# Mutating a minibinder against a ClbS/DfsB family protein

The target was a ClbS/DfsB family four-helix bundle protein from Chloroflexota.

Target sequence: MAKQDAIETIEHEWNAFASSAGNFPEESRVLPGAVGYWNVHEALLHVAAWDNEVILLVKKFEATGEKPEWFGLSGDVLDDLNERQVAERRNLDPSLIWAHFRDTHQVLVKFLETCDEHVFVEGTFTGDSISAETWKHYRGHGQDFTRFKESL

Starting binder: MENLLESLKDQPIYELPKEVAEELKKQFEKSAKGGKSAIIKLEDTEYGDVYLNITKLGEDFYAVVATTDKGEPLAVVIFEVED

This is the structural model for those sequences.
């Protein structure tokens, strides 16, 4: 996938995910179960945390050739990381959670626009990490939201 | 305050002047109270009230998004403070 196509896909899938989140009534956004045990707000924080991790992993790998410390770790270790990332902002007022979710994504997109074409090549560490942790991630949790909404 | 906002507009994503980056970090530390997020309100700019949403992305690595009170983005900048 070429860089411009990747960025357009990322923006398209993020907007679909964000719209899906916004379609929940406010009172239901605090109910557990939207993604695993997490409510809708916690899911937004989780997605924002991985937008940030994409920035960090690309920056680190391009500078040093090193992968992030979490790469290749077991599911239990990753679950602990995800929970810690959510916990950092779980107690924010909902309007601040939404602002963080939107702003972190804008930063990601601007960062990716500065990246060279090679960063997006499928089969490379950076290209596969971008697709896995952005648009595939947004699409997957959008499906979680659909299932959760049907259960309400 | 308007000088800070004008310093952010039209910036390349990594080329924020050192003095501006250090001021943003200072404001972040004062407002975030040890956390990784802070919002700073700039009142009565030429764009009305403007909010600087500052996020610590890594050890020396920050982002700032400037938005109006209607949520319209005015600037998106990533910066480093290497001290």
């Amino acid at each position: 996938m070429a860089k411009q196509d990747a960025i357009e896909t990322i923006e398209h899938e993020w907007n679909a995910f964000a719209s899906s989140a916004g379609n929940f009534p406010e009172e239901s956004r605090v109910l557990p179960g939207a993604v695993g045990y997490w409510n809708v707000h916690e899911a937004l924080l989780h997605v924002a945390a991985w937008d940030n991790e994409v920035i960090l992993l690309v920056k680190k790998f391009e500078a040093t050739g090193e992968k992030p410390e979490w790469f290749g770790l077991s599911g239990d270790v990753l679950d602990d990381l995800n929970e810690r990332q959510v916990a950092e902002r779980r107690n924010l007022d909902p309007s601040l959670i939404w602002a963080h979710f939107r702003d972190t994504h804008q930063v990601l997109v601007k960062f990716l626009e500065t990246c060279d074409e090679h960063v997006f090549v499928e089969g490379t560490f950076t290209g596969d990490s971008i697709s896995a942790e952005t648009w595939k991630h947004y699409r997957g949790h959008g499906q979680d939201f659909t299932r959760f909404k049907e259960s309400l | 305050m308007e000088n800070l906002l004008e310093s952010l507009k039209d910036q390349p994503i990594y080329e924020l002047p050192k003095e501006v980056a250090e001021e943003l970090k200072k404001q972040f530390e004062k407002s975030a109270k040890g956390g990784k997020s802070a919002i700073i309100k700039l009142e009565d700019t030429e764009y009305g009230d403007v909010y600087l949403n500052i996020t610590k992305l890594g050890e020396d690595f920050y982002a700032v998004v400037a938005t109006t009170d209607k949520g319209e983005p005015l600037a998106v900048v990533i910066f480093e403070v290497e001290d």

All structures were computed, and each gain or loss in binding was predicted rather than measured.

## Leu57Trp and Val65His

Introduced into the starting binder, leucine 57 to tryptophan and valine 65 to histidine produced a predicted loss in binding. Leu57 had packed against the target's Asn52 and made a backbone hydrogen bond to it, while Val65 rested on the target's Asp103. The variant had no reliable pose, perhaps because the rings crowded these strand positions. The starting design remained the incumbent, the best so far.

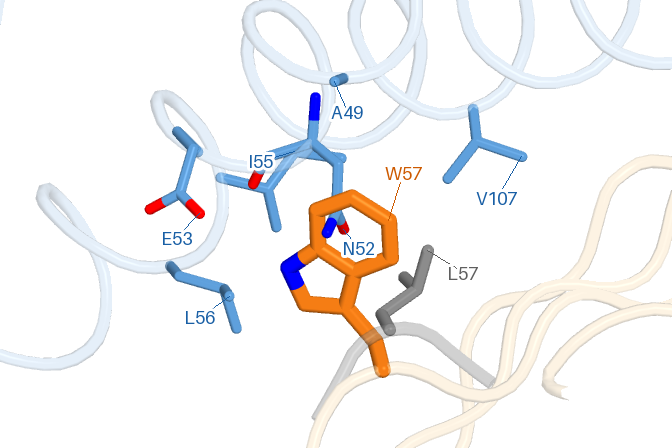
Leu57Trp laid onto the earlier pose near target Asn52, Ile55 and Leu56, with the old side chain gray, the new one orange and target residues blue. The close-ups each come from a single predicted structure, whose polar contacts are dashed; only those that persist from model to model count as bonds in the text.

## Ile39Leu and Val65Arg

Predicted affinity was compromised by isoleucine 39 to leucine with valine 65 to arginine. Ile39 had touched the target's Leu96. Arginine could in principle pair with the target's Asp103, but no dependable pose emerged, hinting that fit mattered more than charge.

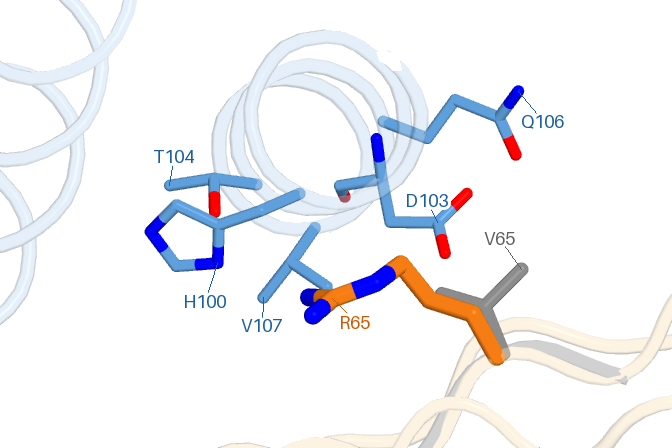
Val65Arg laid onto the earlier pose near target His100, Asp103 and Val107.

## Val77Asn and Ile78Leu

Valine 77 to asparagine with isoleucine 78 to leucine improved on the incumbent's predicted affinity, and both were kept. Position 77 made no lasting target contact either way, and Leu78 covered the target's Val107 and Phe111 just as isoleucine had. Two contacts elsewhere disappeared, so the interface did not explain the gain.

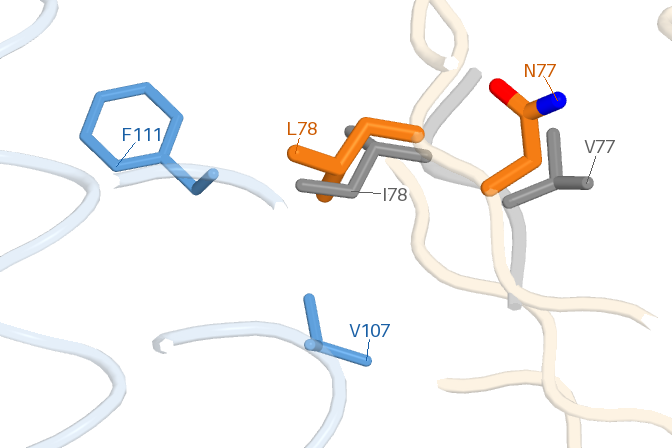
Ile78Leu and Val77Asn, with target Val107 and Phe111.

## Ile13Val, Lys36Arg and Leu78Tyr

Together, isoleucine 13 to valine, lysine 36 to arginine and leucine 78 to tyrosine produced a large predicted loss in binding. Ile13 had lain against the target's Lys110 and Thr114, and Lys36 had formed a salt bridge with its Glu88. With Leu78's hydrophobic contacts also at stake and no trustworthy pose, no single cause stood out.

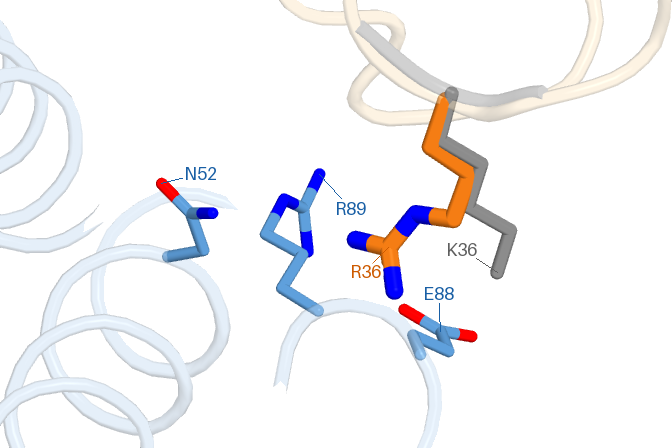
Lys36Arg laid onto the earlier pose near target Glu88 and Arg89.

## Ile13Phe and Leu78Phe

Modelled affinity improved with isoleucine 13 to phenylalanine and leucine 78 to phenylalanine. Phe13 added the target's Phe111 to its contacts, and Phe78 added the target's Ile55, plausibly because the broad rings covered more hydrophobic surface. The binder's Ala32, Lys36 and Ser37 also gained backbone hydrogen bonds with the target's Glu88 and Asn91. This variant became the incumbent.

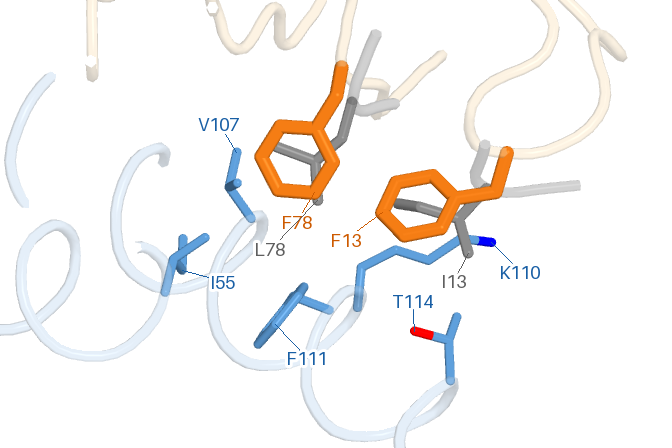
Ile13Phe and Leu78Phe with target Ile55, Val107, Lys110, Phe111 and Thr114.

## Val76Glu and Phe78Leu

Valine 76 to glutamate with phenylalanine 78 to leucine brought a decline in predicted affinity. Glu76 formed a salt bridge with the target's Lys110 but gave up valine's contact with its Val107. Leu78 no longer reached the target's Ile55, and the recently gained backbone bonds vanished. The new charge pair apparently did not compensate.

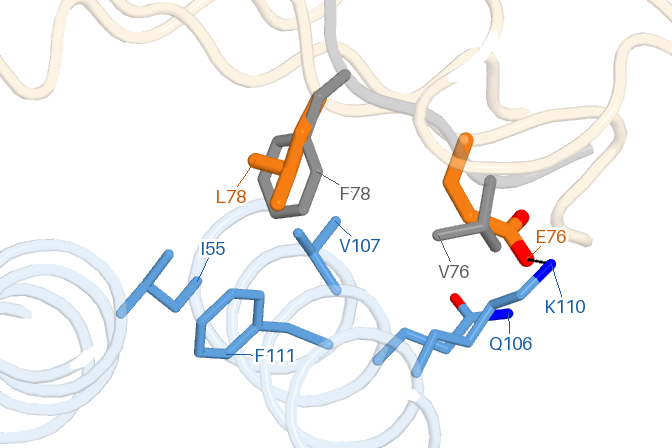
Phe78Leu and Val76Glu with target Ile55, Val107, Lys110 and Phe111.

## Asn53Gly, Ala63Phe and Pro73Leu

Introduced into the incumbent, asparagine 53 to glycine, alanine 63 to phenylalanine and proline 73 to leucine sharply reduced predicted binding. No reliable pose remained. Glycine lacked the side chain that had hydrogen-bonded to the target's Asp103, and phenylalanine may have overfilled alanine's space against the target's Val107. Pro73, which had touched the target's Gln106, was also gone.

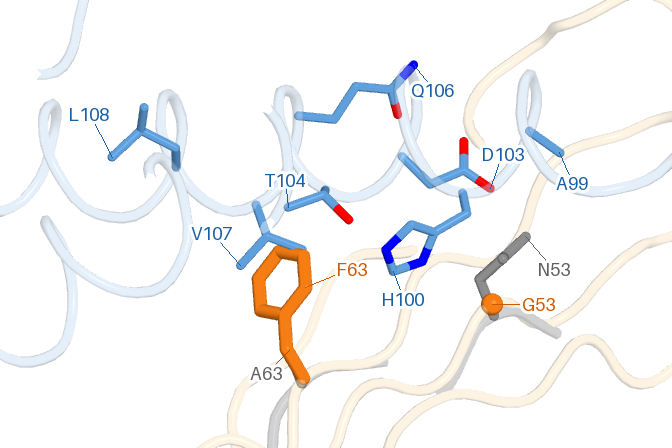
Ala63Phe and Asn53Gly laid onto the earlier pose near target His100, Asp103 and Val107.

## Ser7Ala and Val76Glu

Computed affinity was badly compromised by serine 7 to alanine with valine 76 to glutamate. Position 7 stayed clear of the target, while Glu76 again traded contact with the target's Val107 for a salt bridge with its Lys110. That small exchange did not account for so large a drop.

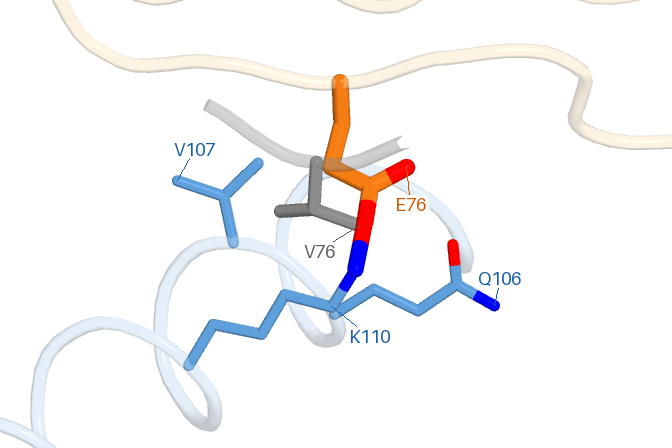
Val76Glu with target Gln106, Val107 and Lys110.

## Gln11Lys and Tyr14Glu

With glutamine 11 to lysine and tyrosine 14 to glutamate, predicted affinity fell below the incumbent's. Neither new side chain held a target contact. Tyr14's faint touch on the target's Phe111 went, as did a hydrogen bond from the binder's Ser37 to the target's His100, which may have contributed.

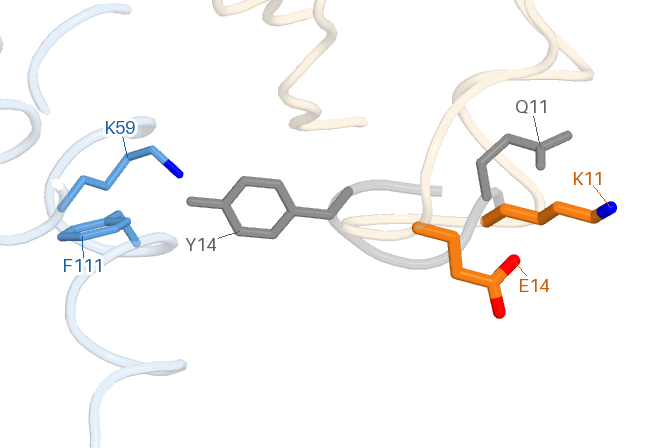
Tyr14Glu and Gln11Lys, with target Lys59 and Phe111.

## Phe13Val, Phe61Leu and Glu80Lys

Combining phenylalanine 13 to valine, phenylalanine 61 to leucine and glutamate 80 to lysine produced a large loss in modelled binding and left the pose uncertain. Glu80 had no steady contact by then, but Phe13 had covered the target's Lys110, Phe111 and Thr114, and Phe61 its Leu56 and Lys59. Shrinking both rings probably removed too much packing.

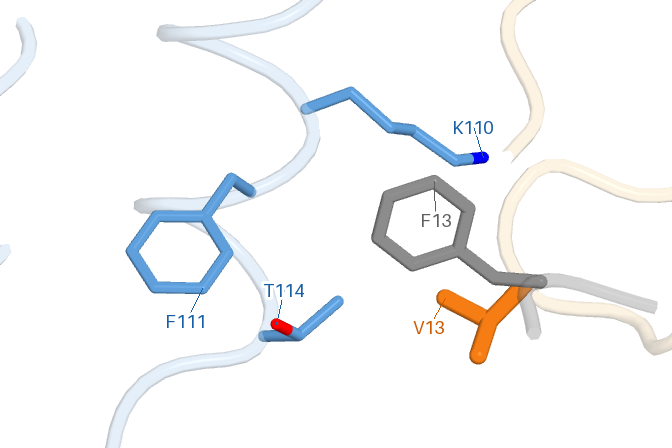
Phe13Val laid onto the earlier pose near target Lys110, Phe111 and Thr114.

## Ile39Thr and Gly71Leu

Predicted affinity suffered heavily with isoleucine 39 to threonine and glycine 71 to leucine, and no convincing pose was found. Threonine offered the target's Leu96 a smaller, more polar partner. Gly71 had only grazed the target's Arg102 and Gln106, but leucine may have strained that binder loop.

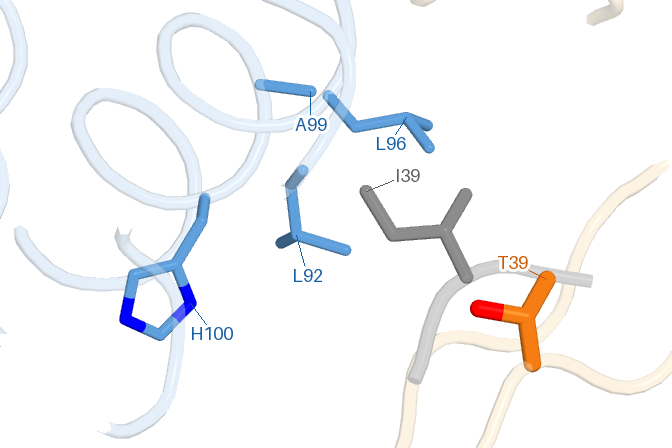
Ile39Thr with target Leu92, Leu96 and His100.

## Val65Thr and Phe78Pro

Valine 65 to threonine with phenylalanine 78 to proline caused a steep decline in computed affinity. Thr65 still rested on the target's Asp103, but Pro78 lost the target's Ile55 and Phe111 and scarcely reached its Val107. The binder shifted, losing backbone bonds to the target's Glu88 and Asn91. Proline, which disrupts strand hydrogen bonding, was the likelier cause.

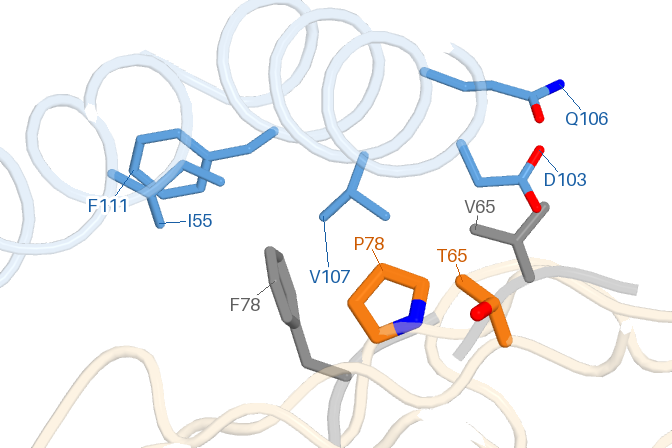
Phe78Pro and Val65Thr with target Ile55, Asp103, Val107 and Phe111.

## Phe13Leu and Phe61Ser

Placed in the incumbent, phenylalanine 13 to leucine and phenylalanine 61 to serine produced a large predicted loss in binding. Once again, removing both rings left no dependable pose, suggesting that at least one anchored the binder.

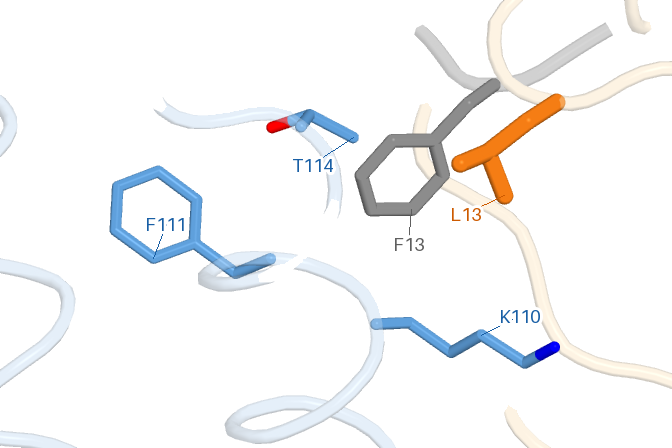
Phe13Leu with target Lys110, Phe111 and Thr114.

## Gln11Lys, Val76Glu and Phe78Leu

Predicted affinity improved with glutamine 11 to lysine, valine 76 to glutamate and phenylalanine 78 to leucine, and all three were carried forward. Glu76 packed against the target's Lys110 without a salt bridge. Leu78 retained all of phenylalanine's partners, and the binder's Leu57 and Phe61 gained contact with the target's Ile55.

Only Lys11 distinguished this variant from the earlier pair at 76 and 78 that had lost. It made no steady target contact, so any benefit was presumably indirect, and the contacts did not reveal how it arose.

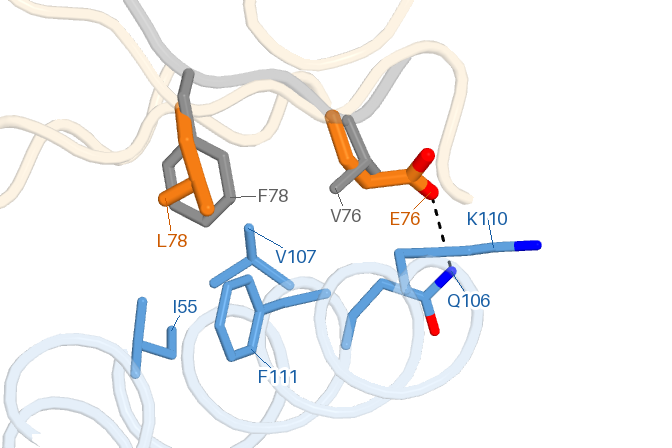
Phe78Leu and Val76Glu with target Ile55, Val107, Lys110 and Phe111.

## Phe61Tyr and Ala63Val

Phenylalanine 61 to tyrosine with alanine 63 to valine raised modelled affinity above the incumbent's, and both stayed. Tyr61 kept a ring against the target's Lys59 and swapped contact with its Ile55 for Leu56. Val63 still met the target's Val107, perhaps more snugly.

The binder's Tyr14 gained a hydrogen bond to the target's Thr114, and its Asp60 a salt bridge to the target's Lys60. These apparently outweighed reduced packing by Leu78 and the loss of a salt bridge between binder Glu80 and target Lys59.

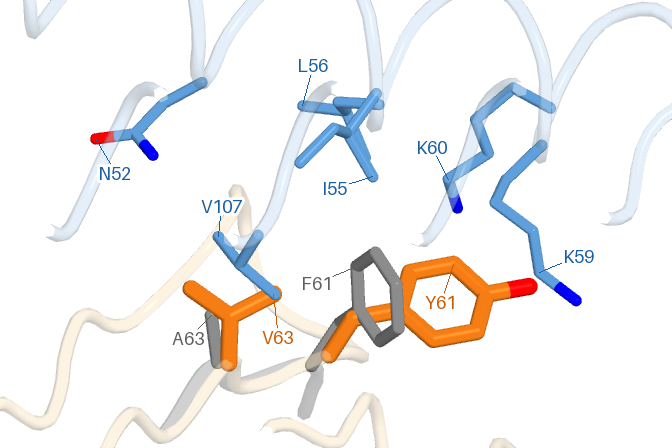
Phe61Tyr and Ala63Val with target Ile55, Leu56, Lys59 and Val107.

## Asn53Tyr and Thr55Glu

Added to the incumbent, asparagine 53 to tyrosine and threonine 55 to glutamate produced a large predicted loss in binding. Where threonine had made only glancing contacts, Glu55 hydrogen-bonded to the target's Asn52 and formed a salt bridge with its Arg89. Tyr53, however, left the target's Asp103 for its Leu92 and His100, and backbone bonds to the target's Glu88 and Asn91 were lost. The new contacts seemed worth less than those they displaced.

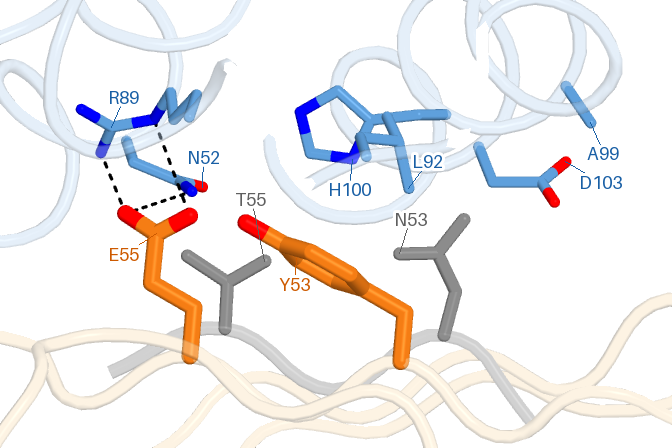
Asn53Tyr and Thr55Glu with target Asn52, Arg89, Leu92, His100 and Asp103.

## The resulting design

The variant that introduced Tyr61 and Val63 was the best overall, with a confidently modelled interface and far better predicted binding than the start. It also carried Lys11, Phe13, Glu76, Asn77 and Leu78.

Final binder: MENLLESLKDKPFYELPKEVAEELKKQFEKSAKGGKSAIIKLEDTEYGDVYLNITKLGEDYYVVVATTDKGEPLAENLFEVED

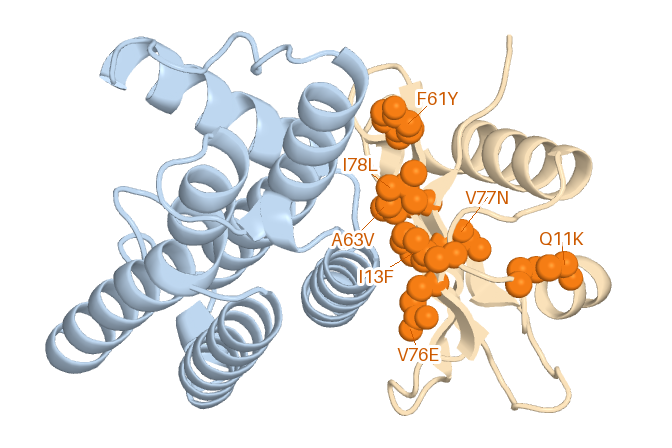
The final complex, with the target pale blue, the binder pale orange and side chains that differ from the start as orange spheres.

## What this target wants

The predictions favored broad hydrophobic coverage of the target's helices, though mutations always came in groups and most individual roles remain inferred. The preferred binder had aromatic rings at 13, against the target's Lys110, Phe111 and Thr114, and at 61, against its Leu56 and Lys59. Leucine or phenylalanine suited binder position 78, beside the target's Phe111. Compact valines at 63 and 65 met the target's Val107, while binder Ile39 and Leu57 covered the patches around target Leu96 and Ile55.

Among polar contacts, the models favored keeping binder Asn53 bonded to the target's Asp103, along with the backbone bonds to its Glu88 and Asn91. They argued against shrinking both aromatic rings, putting bulky residues at 65 or proline at 78, and sacrificing established contacts for a new salt bridge.